# Mutating a minibinder against a metallo-beta-lactamase domain

The target was a metallo-beta-lactamase domain-containing protein from Anaerocolumna sedimenticola.

Target sequence: MEPIWEGDIINLGSYRFEVILLPGHTPGSIALLEREKHFLIGGDSIQTGKIYMFGNGRNFEAFRASMKKLQGMLKDFDTVYASHDALSVPADTVNQLYIGAGRVMEKKVIGKPGELSFDKNVKSYETDGVAFYAY

Starting binder: MSPERRRQIALGRRIYERLAAAFDRASVSMVELPGDEPGTALLIGLMGSPETARAFVESLLSGDPRLRSPEAADRAADEVIEAVRRS

A model of the two together, with the target as the first chain:
Amino acid sequence: MEPIWEGDIINLGSYRFEVILLPGHTPGSIALLEREKHFLIGGDSIQTGKIYMFGNGRNFEAFRASMKKLQGMLKDFDTVYASHDALSVPADTVNQLYIGAGRVMEKKVIGKPGELSFDKNVKSYETDGVAFYAY
Amino acid sequence: MSPERRRQIALGRRIYERLAAAFDRASVSMVELPGDEPGTALLIGLMGSPETARAFVESLLSGDPRLRSPEAADRAADEVIEAVRRS
Repeated sequence: MEPIWEGDIINLGSYRFEVILLPGHTPGSIALLEREKHFLIGGDSIQTGKIYMFGNGRNFEAFRASMKKLQGMLKDFDTVYASHDALSVPADTVNQLYIGAGRVMEKKVIGKPGELSFDKNVKSYETDGVAFYAY
Repeated sequence: MSPERRRQIALGRRIYERLAAAFDRASVSMVELPGDEPGTALLIGLMGSPETARAFVESLLSGDPRLRSPEAADRAADEVIEAVRRS
């Protein structure tokens, strides 16, 4: 099994997925774009629930740059499917994540207690319809 | 949802859970694909550890031999784990 790279194509039956690298949530985070059917499989990076952005391997600057990259592709998908659920979010969530990550990085969002029993120092930052767990 | 589709989803989730336990910060997507083709596609995007920072994809269609039994699913998960650790 070989590592994949940006622009690699994965054919799966009638689907043709293009690999997009999205470092930030993890260094190896990816999305899969289906240009003909207009949807994105966004993994753990694109959701309206709380995105874990604390600890090793998380990088807000990289995450924001990855959302900026996806903003350049918004004509290519209408819907983003997240990991592990049947729920989807609209492609505009990418814009909210870009703006929201920037505001958290610039300390323009007041953090609330994260209520995570395993790490009481984590805060919840909620802004622009999206949310992050961070220190 | 048909009994066979439920079984395939359960076996795909079995693969997912084994991969998630083996790798910290793995990102795995299980997506029910639209269209005329019966069954469930399981897209497994693996992220390596922070030290190795890699992305891998495994894709499963309905009727994939890896989704025929719990034993086949476990073997498939173990083969992916071994391949990621080798690279």

Structures and outcomes were computed rather than measured, each effect coming from a comparison of how predicted interfaces scored.

## M to D at position 47

Binder loop residue M47 had no assignable contacts, since the starting design could not be placed reliably. D was predicted to strengthen binding, and this variant became the working design. D47 only grazed target P27, too little to explain the gain.

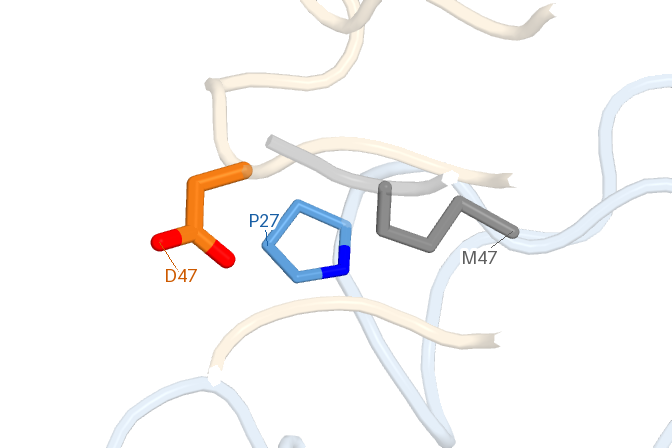
M to D at position 47 near target P27, the old binder overlaid on the new pose, with the old side chain gray, the new orange and target residues blue. Dashes in these pictures mark polar contacts in a single prediction; the text counts only contacts that most of the models share.

## M to F at position 30

In the binder's first strand, M30 brushed target A82, S83 and H84. The F variant scored below the working design. It had no dependable pose, perhaps because the rigid ring fitted poorly in these surroundings.

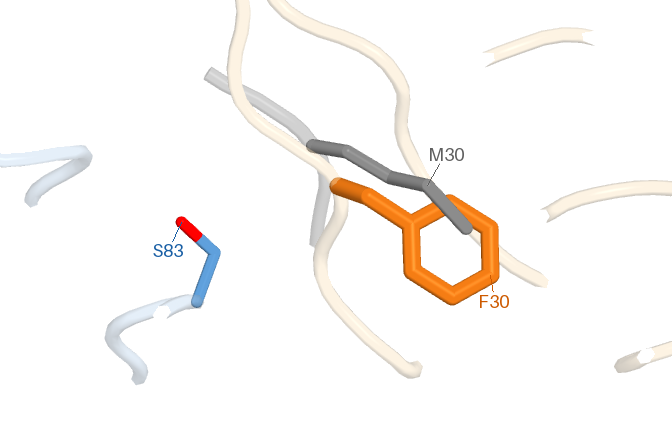
M to F at position 30, beside target S83.

## L to Q at position 43

L43, in the binder's second strand, rested against target I30, L32 and I41. Q was expected to hurt badly. The binder's placement became uncertain, plausibly because this hydrophobic patch had lost a nonpolar partner.

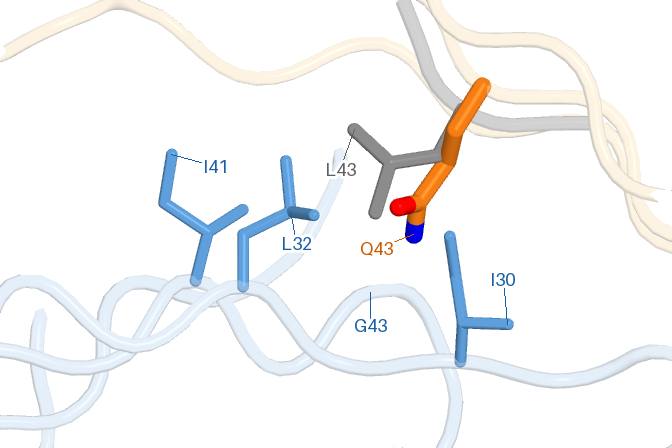
L to Q at position 43, with target I30, L32 and I41.

## G to A at position 12 and F to Y at position 56

Binder G12, in the first helix, had no consistent target contact, while third-strand F56 lay against target M1, E2 and P3. The pair scored above the working design and was kept. A12 stayed off the interface, Y56 retained the same partners, and binder S27 lost target T26. Neither mutation could be credited alone.

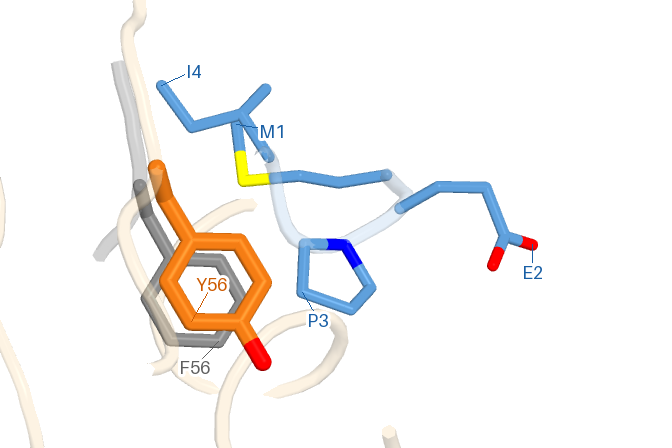
F to Y at position 56, with target M1 through I4.

## L to E at position 43

Binder L43 now lay against target I30 and L32. E was predicted to weaken binding greatly. No reliable pose remained, suggesting that this design could not afford a charge beside those nonpolar residues.

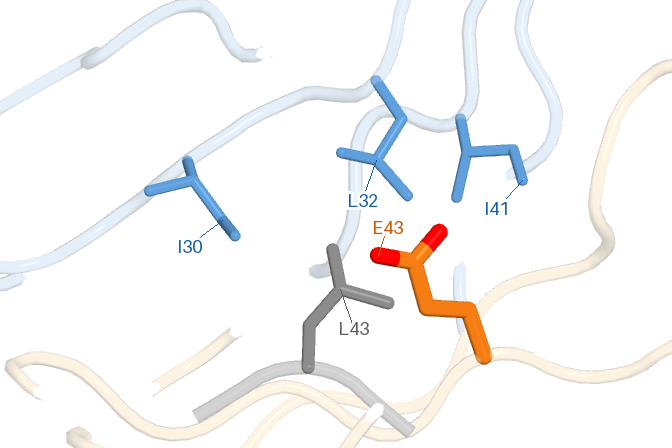
L to E at position 43, overlaid on the earlier pose, with target I30, L32 and I41.

## G to R at position 45

G45, in the binder's second strand, only skimmed target T26 and G28. R was superior by the score and was carried forward. It leaned on target G28 and formed a salt bridge with target D44, a charge pairing that probably helped. Binder D47 also gained packing against target T26, and binder R54 against target W5.

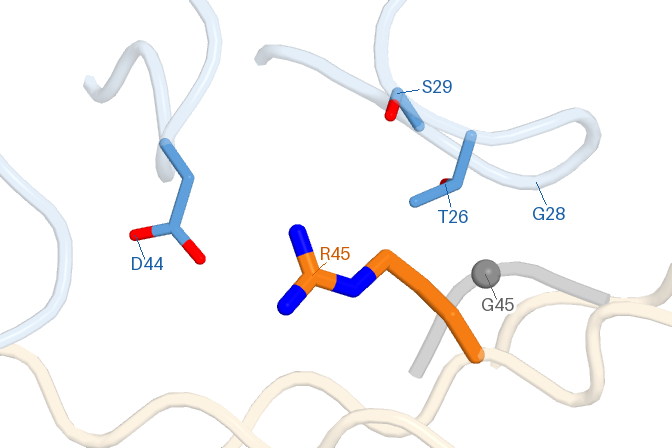
G to R at position 45, with target T26, G28 and D44.

## L to E at position 43, alongside R45

With R45 in place, binder L43 sat against target I30. The E variant scored far below the working design. It could not be placed with confidence, so the nearby arginine apparently did not compensate.

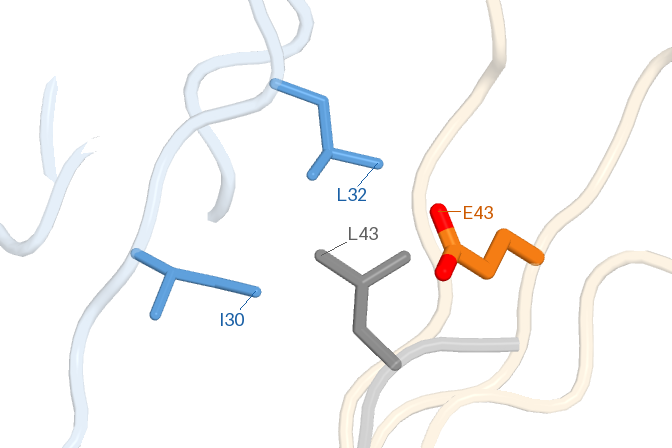
L to E at position 43, superposed on the earlier pose, with target I30 and L32.

## M to F at position 30, alongside R45

Binder M30 now shared a backbone hydrogen bond with target H84. F was expected to hurt severely. The pose became unreliable; the ring may have disturbed the backbone pairing in this setting.

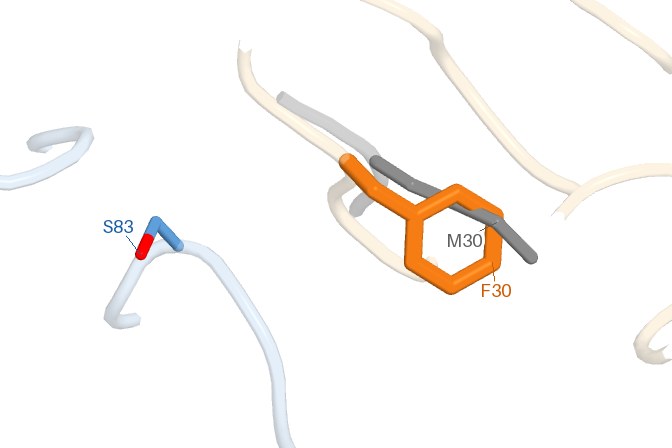
M to F at position 30, near target S83.

## A to I at position 41

A41, in the binder's second strand, had no persistent target partner. I was predicted to strengthen binding and entered the working design. It reached target L12, F17 and L32, probably filling hydrophobic space that alanine left empty. Binder L43, A55 and V57 lost their packing against target I30, I4 and L32, respectively.

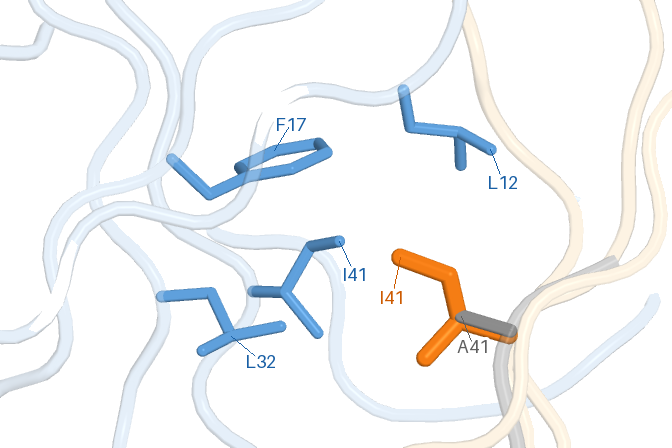
A to I at position 41, among target L12, F17, L32 and I41.

## V to L at position 31, L to D at 43, D to L at 47 and Y to W at 56

The binder's first-strand V31 rested on target I41, and its L43 grazed target I30 and L32. Binder D47 lay against target T26 and P27, hydrogen bonding to T26 and the G28 backbone, while binder Y56 covered target M1 through P3. The combination was far inferior by the score. No trustworthy pose remained. Losing D47's hydrogen bonds or burying D43 could have contributed, but neither was isolated.

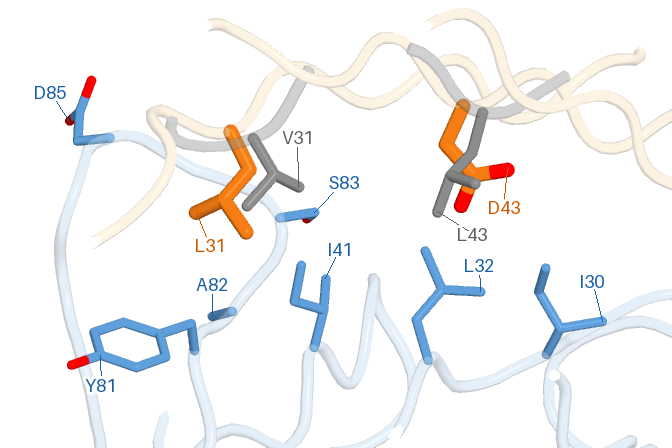
V to L at position 31 and L to D at position 43, with target residues including I30, L32 and I41.

## T to V at position 40

T40, in the binder's second strand, made no lasting target contact. V was predicted to weaken binding sharply. It made none either, so the contacts left the loss unexplained.

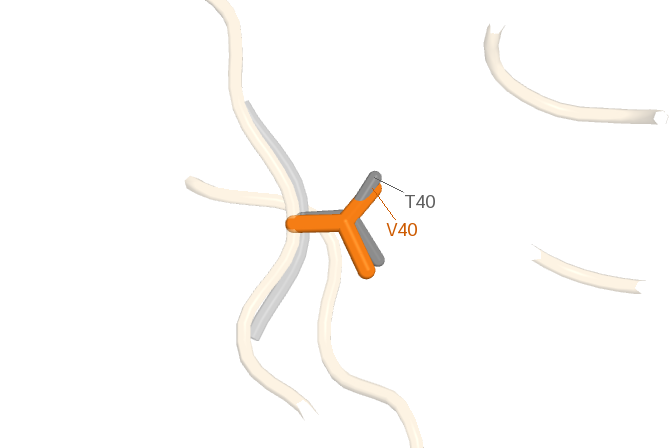
T to V at position 40, with no target residue close enough to draw.

## P to L at position 34

Binder loop residue P34 nestled against target F39 and Y81. L scored far below proline. It lost both partners, and binder E37 lost its packing against target Y15. Proline's compact ring probably both suited the aromatic surface and shaped the loop.

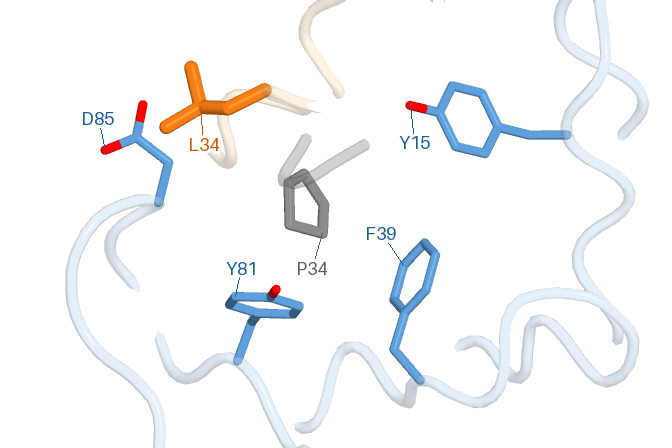
P to L at position 34, with target Y15, F39 and Y81.

## M to L at position 30

Binder M30 still paired with the backbone of target H84. L was expected to hurt. It lost that hydrogen bond and only brushed target S83, although binder A55 regained target I4. The branched side chain may have shifted the strand.

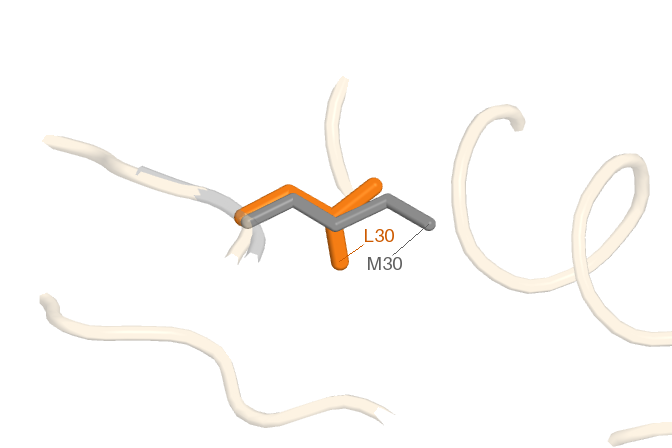
M to L at position 30, with no target residue within drawing range.

## L to K at position 33

Binder loop residue L33 lay against target Y15 and F17. K was predicted to weaken binding substantially. The binder had no settled placement, consistent with a charged side chain being a poor substitute for leucine on this aromatic patch.

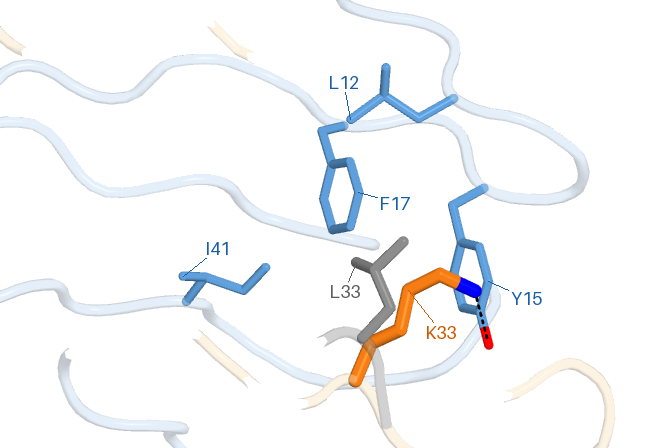
L to K at position 33, with target L12, Y15 and F17.

## D to I at position 36

In the same binder loop, D36 made only glancing contact with target Y15. I proved far inferior by the score. The pose became uncertain, which so slight a contact did not explain; aspartate may have supported the turn.

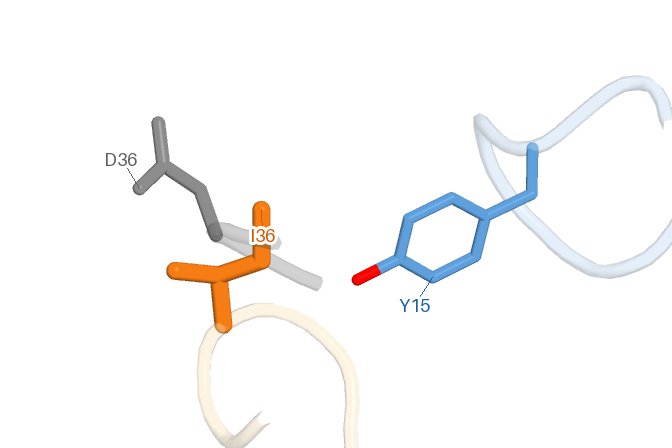
D to I at position 36, beside target Y15.

## E to L at position 58

E58, in the binder's third strand, leaned on target M1. L was expected to help and was retained. It kept that partner, probably offering methionine a better nonpolar match. Binder R25 also gained a hydrogen bond to the backbone of target N56, and binder S87 met target P3.

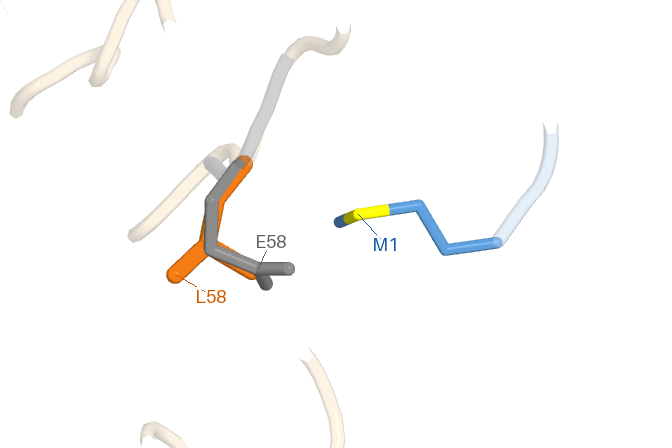
E to L at position 58, beside target M1.

## R to A at position 5, M to F at 30, T to V at 40 and L to E at 43

The binder's first-helix R5 and second-strand T40 had no consistent target contacts. Its M30 grazed target S83, and its L43 only skimmed target I30, L32, I41 and G43. Together the mutations scored above the working design and all were kept, although three had been expected to hurt when tried singly.

Binder A5 stayed off the interface, F30 made the backbone hydrogen bond with target H84, V40 brushed target L12, and E43 lay against target I30. Binder Y16 and L61 gained packing against target H84 and Y15, respectively, and binder S29 hydrogen bonded to target S83. The recent R25 and S87 contacts disappeared, as did binder E37's packing against target G13.

No single mutation could take the credit. Binder I41, absent when position 43 was mutated alone, may have reduced the need for leucine there, but the contacts did not fully explain the reversal.

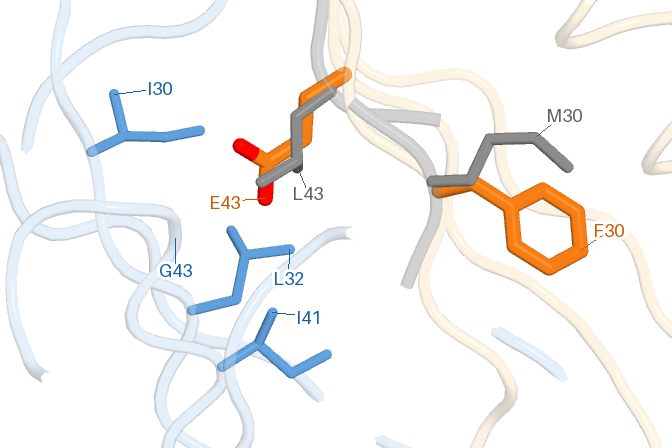
L to E at position 43 and M to F at position 30, with target I30, L32, I41 and G43.

## S to T at position 49

Binder loop residue S49 lightly touched target P27. T scored about level with serine and was not adopted. The contact stayed marginal, so the extra methyl group apparently added little.

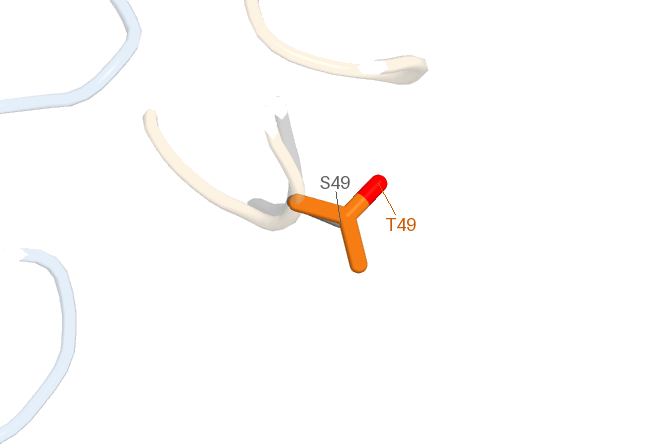
S to T at position 49, with no target residue near enough to show.

## The resulting design

The best design was the variant that added A5, F30, V40 and E43 to the earlier A12, I41, R45, D47, Y56 and L58. It scored far above the start, and its interface was confidently predicted.

Final binder: MSPEARRQIALARRIYERLAAAFDRASVSFVELPGDEPGVILEIRLDGSPETARAYVLSLLSGDPRLRSPEAADRAADEVIEAVRRS

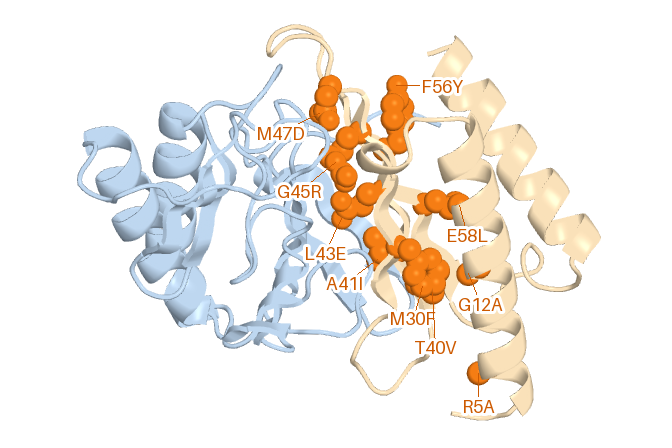
The final complex, with the target pale blue, the binder pale orange and side chains differing from the start as orange spheres.

## What this target wanted from a binder

The predictions favored nonpolar side chains over the target's hydrophobic face: binder I41 against target F17, L32 and I41, binder L33 against target Y15 and F17, and binder P34 against target F39 and Y81. An aromatic residue at binder position 56 and leucine at 58 covered the target's N-terminus.

Polar partners were favored at the target's loops, with binder R45 pairing with target D44, binder D47 hydrogen bonding to target T26 and G28, and binder E37 to target S14 and Y15. Backbone hydrogen bonds joined binder F30 and A55 to target H84 and I4, respectively.

The predictions disfavored lysine at binder position 33, leucine at 34 and isoleucine at 36. They also disfavored every lone mutation tried at 30, 40 and 43, yet accepted F30, V40 and E43 together with A5 in a later design, so those positions were best judged in combination.